# Fitting a Nanobody to a DUF7674 Family Protein

## The target, the starting design and how it sits

The target is a DUF7674 family protein from Chitinophaga, and the chain shown may be one domain of it. The binder is a nanobody. Residues are numbered sequentially along each chain as shown, not by an antibody scheme.

Target: MIPDERIPELIRQQLPAFTAACGHSVSKVIHAFMEYTSALVKKGQLQEAGRCFRVAGVLYRNGSGLLKNAIENVYIYGISPLVDTHKQSLQGLLPLPLQQVRIQYHQI

Starting design: QVQLQESGGGLVQAGGSLRLSCAASGSSLSTNEVTWYRQAPGKQREWVATMLPGNLRIYASSVEGRFTLSRDNAKNTVYLQMNSLKPEDTAVYYCNLFKGPGDYWGQGTQVTVSS

Structure prediction before any mutation:
């Protein structure tokens, strides 16, 4: 299980430009990560956005209950409008666990 | 049928090195998420490291800088190179292949690090 205090460090292993350290809460860190991902999508940097999705998948599968909840209710919830808008380019970039979250919890 | 076999465990002194192997049949490791977990007696299973398609690699903080994932696609095998081993690394190490709704697990390989 991934320790909650190590989440920003783990994200930076693959995404060194992620500097939005919100400090302390899992929810705030994951919100910053969702915004980081959203900005990449809006700039058309889809390869890097796909890398974000893959990191989120690892966090989801191996995180605490709190981290899993944040990935479902903050990260996936926040990016879903962009994925819906850009379905042809983004749907295939989501790892299977996160695709299943969208289907199960968001009826899409 | 997907099958995973870990190997490479053993007894090693602190500061030593081991390389674990996870060989797969029935599915390609290069297109799937492959994870190493470990479990010490009386403790919960602990995430160690994950290899993703495209050679993305993420490590638990306790092993980053000491452990390195690699893959040999011709042998359909993922490796965990473990350097600078510590007594707290003593555990049974498991390889996991994630394929959608289900996971596939090996039988585990024992790593014992003596002080």
């Amino acid at each position: 299980m991934i320790p909650d205090e190590r989440i920003p460090e783990l994200i930076r292993q693959q995404l060194p430009a992620f500097t939005a350290a919100c400090g302390h809460s899992v929810s705030k860190v994951i919100h910053a990560f969702m915004e980081y991902t959203s900005a990449l999508v809006k700039k058309g940097q889809l390869q890097e956005a796909g890398r974000c999705f893959r990191v989120a998948g690892v966090l989801y599968r191996n995180g605490s209950g709190l981290l899993k909840n944040a990935i479902e209710n903050v990260y996936i919830y926040g990016i879903s409008p962009l994925v819906d808008t850009h379905k042809q380019s983004l749907q295939g970039l989501l790892p299977l666990p996160l695709q299943q979250v969208r289907i199960q919890y968001h009826q899409i | 049928q997907v099958q995973l076999q870990e190997s490479g465990g053993g007894l090693v002194q602190a500061g030593g090195s081991l390389r674990l192997s996870c060989a797969a049949s029935g599915s390609s490791l290069s297109t799937n998420e492959v994870t190493w977990y470990r479990q010490a007696p009386g403790k919960q299973r602990e995430w160690v490291a994950t290899m993703l398609p495209g050679n993305l690699r993420i490590y638990a903080s306790s092993v980053e800088g000491r452990f390195t994932l690699s893959r040999d696609n011709a042998k359909n095998t993922v490796y965990l190179q473990m350097n600078s081993l510590k007594p707290e690394d003593t555990a049974v190490y498991y390889c996991n292949l994630f394929k959608g709704p289900g996971d596939y697990w090996g039988q585990g390989t024992q790593v014992t690090v003596s002080s």

Structures and outcomes alike are computed, not measured: a structure prediction model judges how good each variant's interface looks, and whether any of these designs really binds is unknown.

The starting nanobody is modelled against a mostly helical surface. Its framework residue W47 lies against the target's I2, L10, V58 and N62, and Y37 hydrogen-bonds to N62. In CDR2, T50, L52, L56 and I58 cover a patch that includes the target's Q14, R51, R54, V55 and V58, while the backbones of R57 and Y59 hydrogen-bond to Q14 and Q13. The target's R61 is shared: E33 in CDR1 and D103 in CDR3 each form a salt bridge with it, N96 hydrogen-bonds to it, and F98 rests on it and on P97. Framework E64 sits near the target's E9, a residue of like charge.

Each step below changes the parent, meaning the best design so far.

## CDR2 and CDR3 against the helices

With respect to the target, is the variant carrying G54A in CDR2 and P101R in CDR3 predicted to be an improvement on the parent?

No, it is a predicted step backward, and the parent stays. Neither G54 nor P101 has a steady contact with the target beforehand, and the model finds no reliable placement for A54 or R101. The contacts therefore do not explain the loss, and the two changes cannot be told apart.

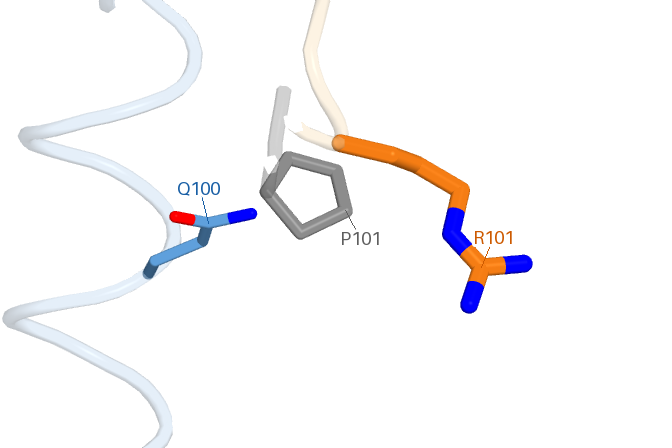
Close-up of P101R, laid onto the earlier design's pose, with the old side chain gray, the new one orange and the target's Q100 blue. Here and below, any dashes link polar atoms that lie close in one sampled model; only those that persist from model to model count as bonds in the text.

How does L56R, in CDR2, look for binding?

Poor: predicted binding deteriorates by a large margin, and the parent is kept. L56 lies against the target's Q14, R51 and R54. R56 has no dependable modelled position, so its new contacts are unknown. A likely reason for the loss is charge: the change swaps a greasy side chain for a positive one beside two arginines.

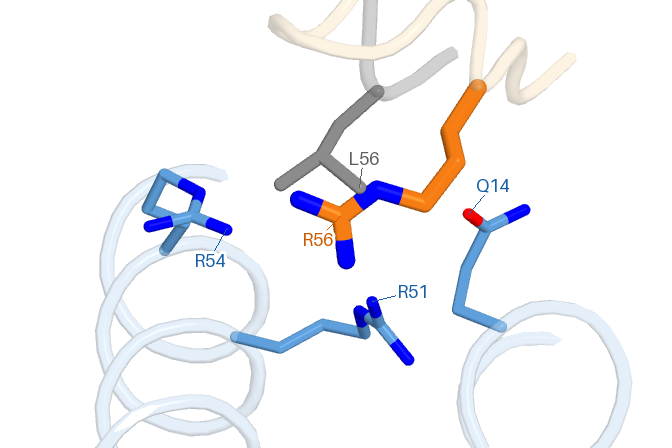
Close-up of L56R, with the target's Q14, R51 and R54 drawn.

## CDR1 at position 33

Should I expect E33Y, in CDR1, to leave binding to the target intact, or change it?

Change it, for the better, and the predicted gain is large; Y33 is carried forward. E33 touches only the target's R61, through a salt bridge. Y33 gives that up, hydrogen-bonds to the backbone of R54 and lies against R54, G57, V58, P95 and P97. An aromatic ring with a polar hydroxyl plausibly suits this mixed surface better than a lone charge does. Nearby, I58 gains L10 but loses Q14, F98 gains L96, and E64 no longer sits close to E9.

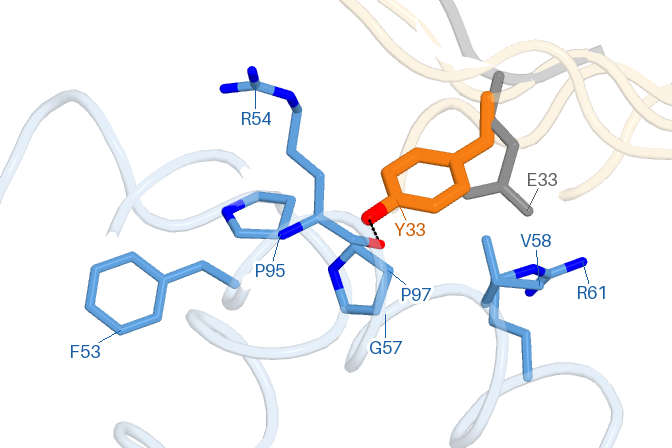
Close-up of E33Y, with the target's F53, R54, G57, V58, R61, P95 and P97 drawn.

## CDR2 beside the target's arginines

Rate P53E with G54Y, neighbors in CDR2: helps, hurts, or neutral?

Hurts, and badly, by prediction; the parent stands. In the parent, the backbone of P53 hydrogen-bonds to the target's R54 and its side chain rests there, while G54 makes no steady contact. Neither E53 nor Y54 is placed with confidence. An acid near R54 sounds favorable on charge alone, so the contacts leave this result unexplained, and the pair cannot be split.

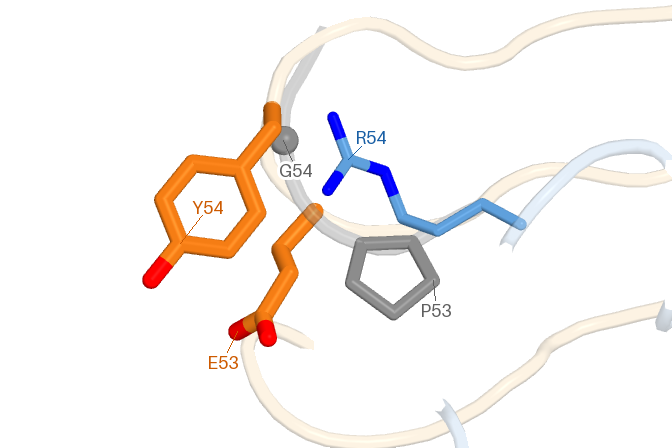
Close-up of P53E and G54Y, laid onto the earlier design's pose, with the target's R54 drawn.

Would the variant with L56Y in CDR2 and D103Y in CDR3 be predicted to improve on the parent?

No, it is a long step backward in the prediction, and neither change is kept. L56 covers the target's Q14, R51 and R54; D103 holds a salt bridge with R61. Neither new tyrosine has a trustworthy pose. Tyrosine carries no negative charge, so losing the salt bridge may contribute, but the step does not show which change does the harm.

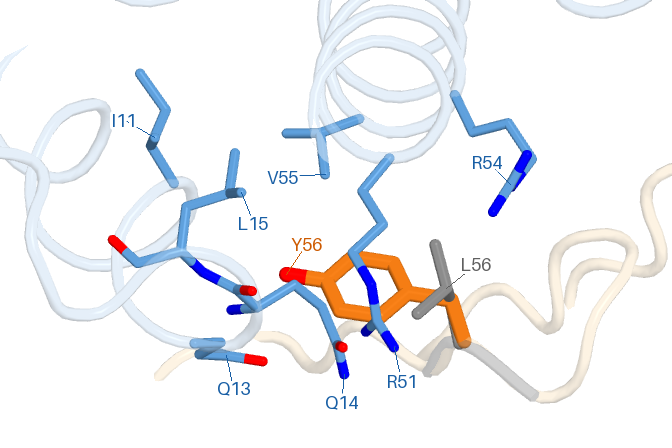
Close-up of L56Y, laid onto the earlier design's pose, with the target's I11, Q13, Q14, L15, R51, R54 and V55 drawn.

## CDR3 at position 101

How does P101L, in CDR3, look for binding?

Poor; predicted binding falls far below the parent's, so P101 remains. The proline makes only marginal contact with the target's Q100, whereas L101 reaches L96 and P97. That local gain comes with losses elsewhere: Y33 lets go of G57 and P97, and L56 lets go of R54. The new leucine probably disturbs better-placed neighbors, so extra greasy contact here is no gain in itself.

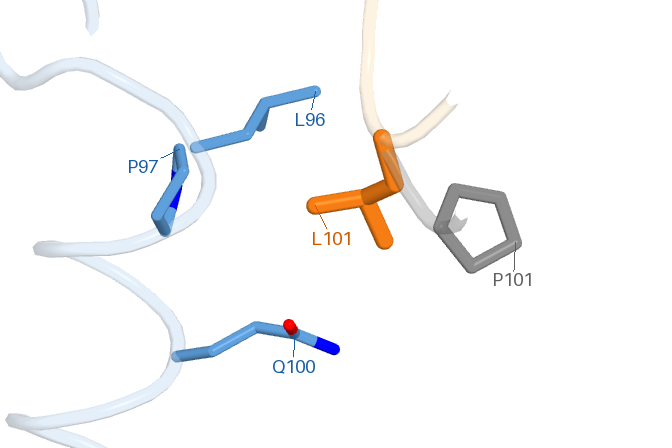
Close-up of P101L, with the target's L96, P97 and Q100 drawn.

## CDR2 from position 54 to 58

Should I expect G54Y with I58M, both in CDR2, to leave binding intact, or change it?

Change it, for the better: the prediction shows a plain gain, and both changes are carried forward. G54 has no steady contact, while Y54 now rests on the target's R54. M58 keeps the company I58 had, namely L10, V55 and V58. The added aromatic surface at 54 may help, but the two changes arrive together and the gain cannot be assigned to either.

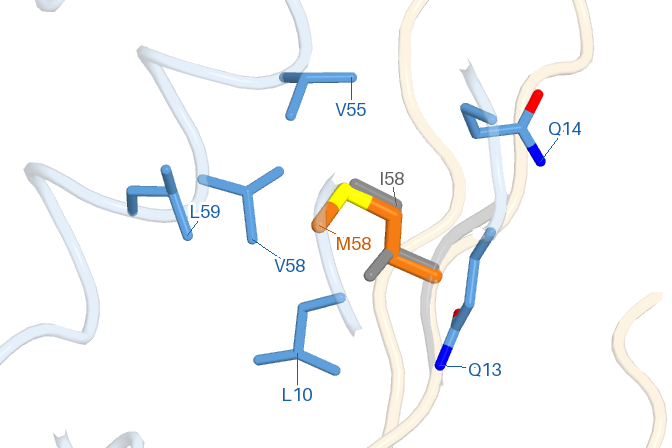
Close-up of I58M, with the target's L10, Q13, Q14, V55, V58 and L59 drawn.

Rate R57K, in CDR2: helps, hurts, or neutral?

Neutral: predicted binding is about the same, and the parent keeps R57. Before and after, the contact is a hydrogen bond from this residue's backbone to the target's Q14. Since the side chain does not make that bond, and both side chains are positive, the swap plausibly costs nothing.

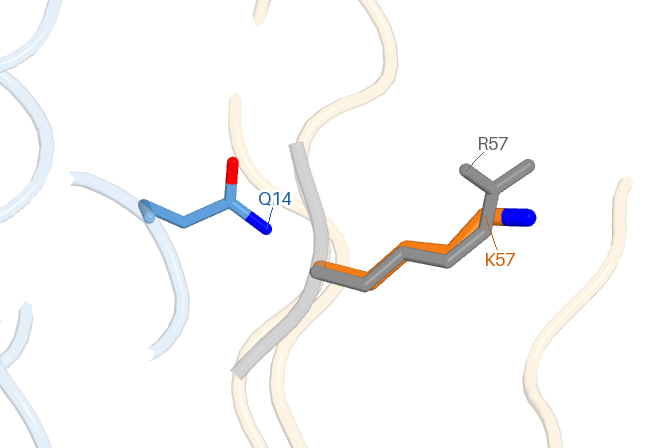
Close-up of R57K, with the target's Q14 drawn.

## Position 33 and its partners

With respect to the target, is the variant with Y33I in CDR1 and L52E in CDR2 predicted to be an improvement on the parent?

No, roughly equal, so the parent stays. The contacts shift a good deal. I33 keeps only P97 from the broad set held by Y33, and its side chain cannot hydrogen-bond to the backbone of R54. E52 keeps R54 but leaves V55 and V58. P53 loses its contacts with R54, while M58 gains the target's Q14 and the backbone of the binder's G100 gains a hydrogen bond to the target's Q100. These gains may offset the losses, but nothing here isolates either change.

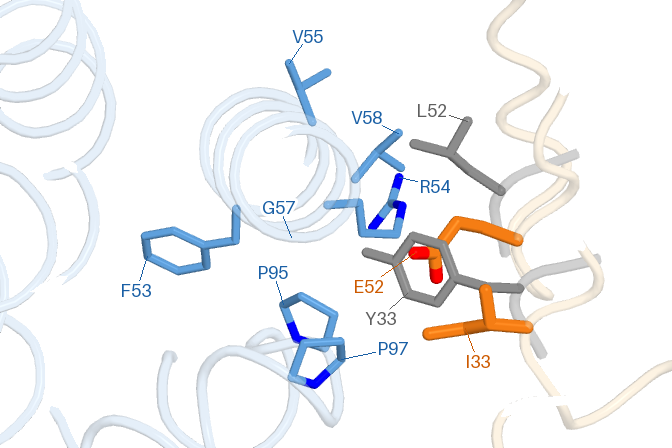
Close-up of Y33I and L52E, with the target's F53, R54, V55, G57, V58, P95 and P97 drawn.

How does P53R in CDR2 with F98L in CDR3 look for binding?

Poor; the predicted drop is large, and the parent is retained. P53 hydrogen-bonds through its backbone to the target's R54 and rests on it, while F98 covers R61, L96 and P97. The model cannot settle either new side chain. R53 would bring positive charge toward an arginine, and L98 lacks an aromatic ring; either could matter, and the step cannot say which.

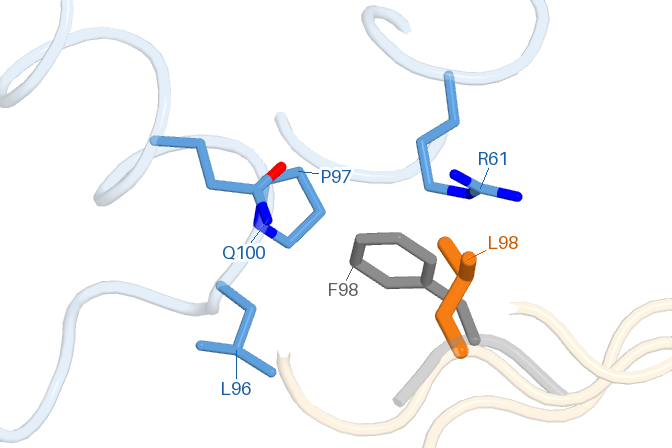
Close-up of F98L, laid onto the earlier design's pose, with the target's R61, L96, P97 and Q100 drawn.

Should I expect Y33G in CDR1 with M58L in CDR2 to leave binding intact, or change it?

Change it, for the worse, and by a wide predicted margin; both parent residues stay. Y33 holds the backbone of R54 and lies against R54, G57, V58, P95 and P97, while M58 covers L10, V55 and V58. No firm pose emerges for G33 or L58. Glycine has no side chain to replace what the tyrosine does, which probably accounts for some of the loss, though M58L is not tested alone.

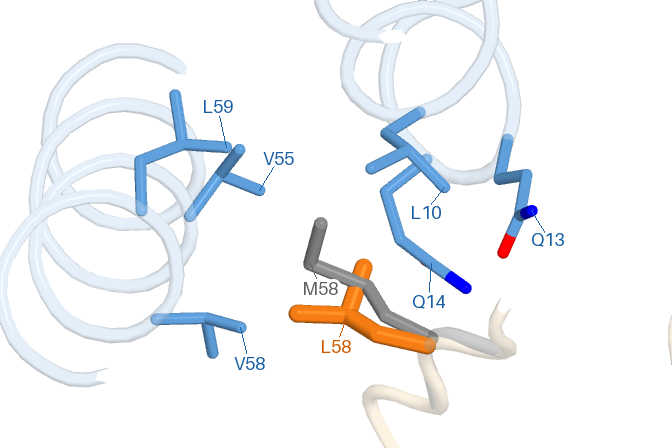
Close-up of M58L, laid onto the earlier design's pose, with the target's L10, Q13, Q14, V55, V58 and L59 drawn.

Rate Y33F, in CDR1: helps, hurts, or neutral?

Hurts, heavily, by prediction, and Y33 is kept. This change removes only the hydroxyl. F33 loses the hydrogen bond to the backbone of the target's R54 and, of the surfaces Y33 touches, keeps only P95. P53 also loses its backbone hydrogen bond to R54. The ring alone seems not to be enough here; the hydroxyl appears to matter.

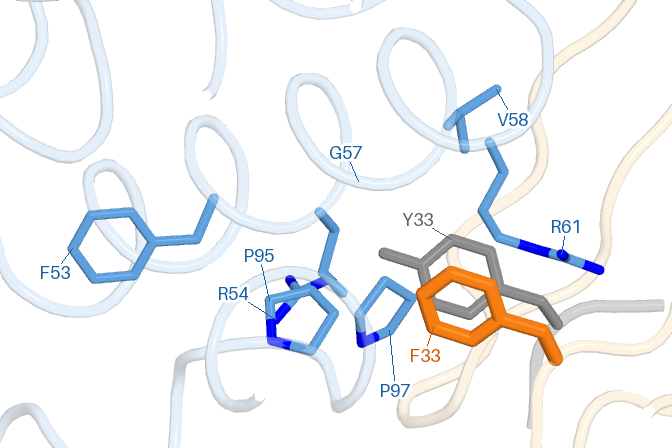
Close-up of Y33F, with the target's F53, R54, G57, V58, R61, P95 and P97 drawn.

Would the variant with Y33E in CDR1 and G100N in CDR3 be predicted to improve on the parent?

No, it falls far back in the prediction, and the parent stays. E33 returns to a salt bridge with the target's R61 and abandons the surface Y33 covers. N100 rests on L96, which G100 hardly meets, while F98 loses that same leucine and P53 its hydrogen bond to R54. One salt bridge probably does not repay the lost tyrosine contacts, but G100N may share the blame.

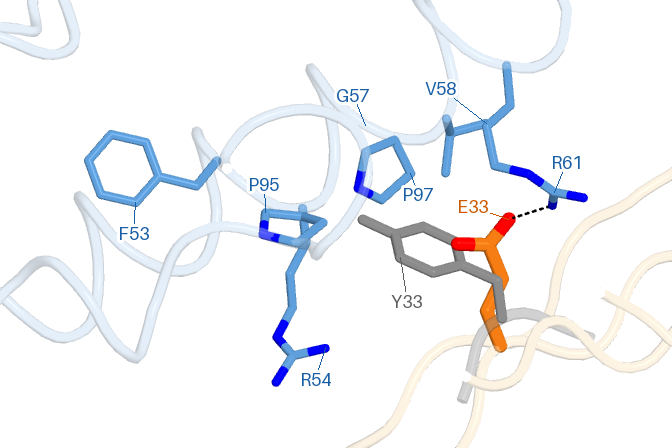
Close-up of Y33E, with the target's F53, R54, G57, V58, R61, P95 and P97 drawn.

How does Y33L in CDR1 with F98S in CDR3 look for binding?

Poor; predicted binding deteriorates greatly, and neither change is adopted. Y33 and F98 together cover much of the target's R54, G57, V58, R61, L96 and P97. Neither replacement has a believable placement. Both changes remove an aromatic ring, and serine is also small and polar, so lost coverage is a reasonable suspicion that cannot be divided between them.

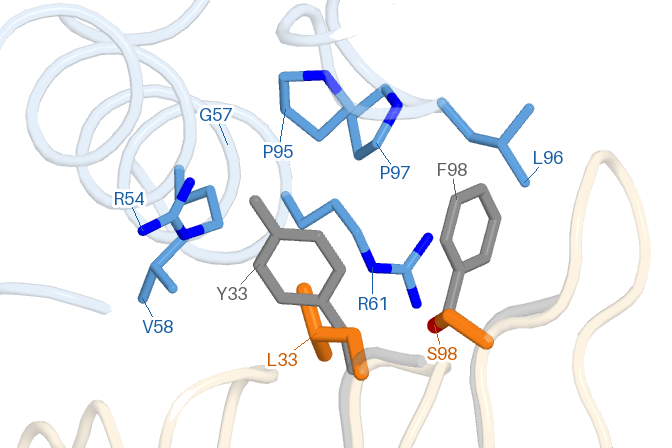
Close-up of Y33L and F98S, laid onto the earlier design's pose, with the target's R54, G57, V58, R61, P95, L96 and P97 drawn.

Should I expect Y33E, now on its own, to leave binding to the target intact, or change it?

Change it, for the worse: the predicted loss is plain, and the parent keeps Y33. E33 again forms its salt bridge with the target's R61 and gives up the tyrosine's contacts. P53 loses its hold on R54, and L56 loses R51. Tested alone, the change supports the view that charge pairing here is a poor trade for the tyrosine's ring and hydroxyl.

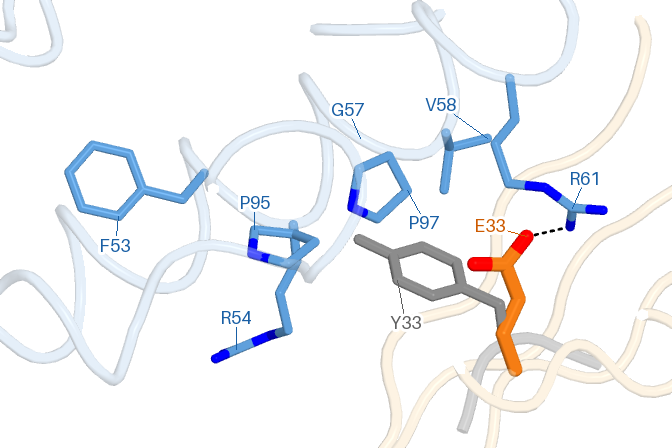
Close-up of Y33E as a single change, with the target's F53, R54, G57, V58, R61, P95 and P97 drawn.

## CDR2 at 53 and 57

Rate P53E with R57K, both in CDR2: helps, hurts, or neutral?

Helps: the predicted gain is plain, and both changes are carried forward. E53 only grazes the target's R54, where P53 had a hydrogen bond and closer contact. K57 keeps the backbone hydrogen bond to Q14. M58 gains Q14, while L52 loses V58 and L56 loses R51. R57K alone is neutral in this same parent, so the gain needs P53E, alone or in partnership with K57. Opposite charge near R54 may help, though the contacts do not prove it.

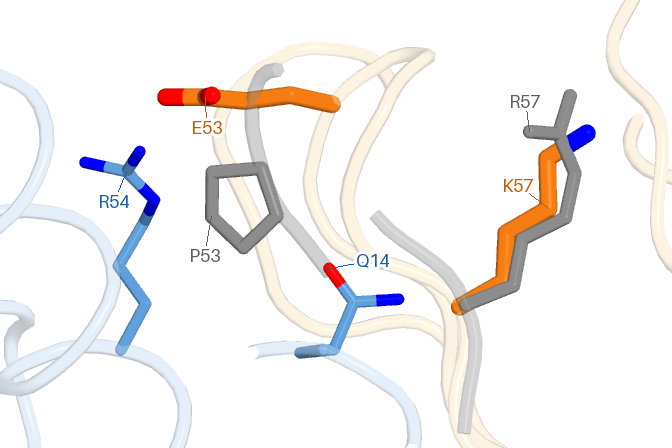
Close-up of R57K and P53E, with the target's Q14 and R54 drawn.

## CDR1 at 32 and CDR3 at 98

With respect to the target, is the variant with N32K in CDR1 and F98Q in CDR3 predicted to be an improvement on the parent?

No, it is a large step backward in the prediction, and the parent stands. N32 has no steady contact, whereas F98 covers the target's R61, L96 and P97. Neither K32 nor Q98 settles into a reliable pose. Glutamine is polar and has no ring, so it is probably a weak substitute for F98, but N32K is not ruled out as a cause.

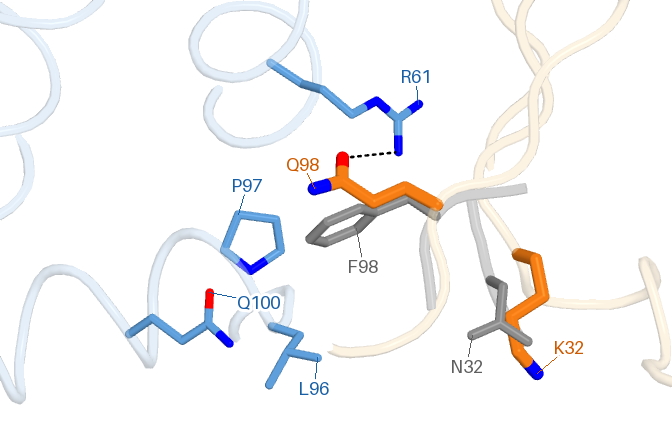
Close-up of F98Q and N32K, with the target's R61, L96, P97 and Q100 drawn.

## The best design and what this target wants

The overall best is the parent left standing after that last step. It differs from the start by E33Y, P53E, G54Y, R57K and I58M, and its predicted binding is far better.

Final design: QVQLQESGGGLVQAGGSLRLSCAASGSSLSTNYVTWYRQAPGKQREWVATMLEYNLKMYASSVEGRFTLSRDNAKNTVYLQMNSLKPEDTAVYYCNLFKGPGDYWGQGTQVTVSS

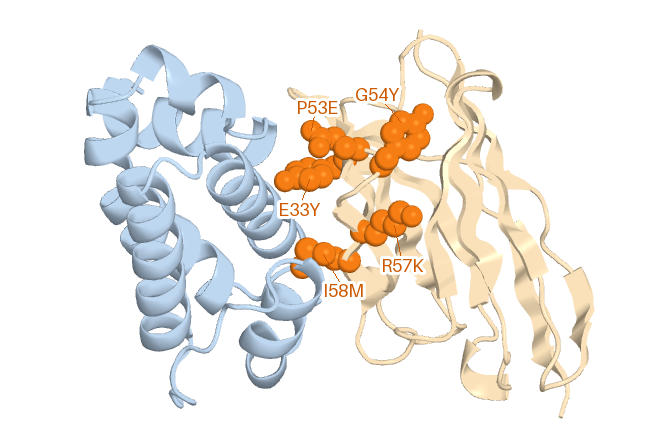
The whole final complex, with the target pale blue, the binder pale orange and the side chains that differ from the start shown as orange spheres.

The predictions favor a tyrosine at position 33, where it hydrogen-bonds to the backbone of the target's R54 and covers G57, V58, P95 and P97. Phenylalanine and glutamate each lose ground there when tested alone. Isoleucine breaks even only alongside L52E, so the rule is strong but not absolute.

In CDR2, position 56 favors a greasy leucine against the target's Q14, R54 and V55. Arginine is strongly disfavored, and tyrosine fails in a pair. Position 58 favors a greasy side chain beside L10, V55 and V58; methionine arrives in a winning pair, and leucine falls in a losing one. Position 57 works through its backbone, so lysine and arginine serve about equally.

Positions 53 and 54 depend on their surroundings. Glutamate and tyrosine there fail together early on, yet both belong to the best design, which also has M58 and K57. A change that fails in one parent may deserve another look in a later one.

In CDR3, F98 covers the target's R61, L96 and P97, and leucine, serine and glutamine all appear in heavily losing pairs. That pattern favors an aromatic ring, without isolating it. D103 keeps its salt bridge with R61 and is best left acidic, though its only test is also paired. Proline is favored at 101, since leucine there gains contacts but loses badly overall.

What to avoid, then, is positive charge facing the target's R51 and R54, trading Y33 for a charge, and adding bulk at 101 at the expense of its neighbors.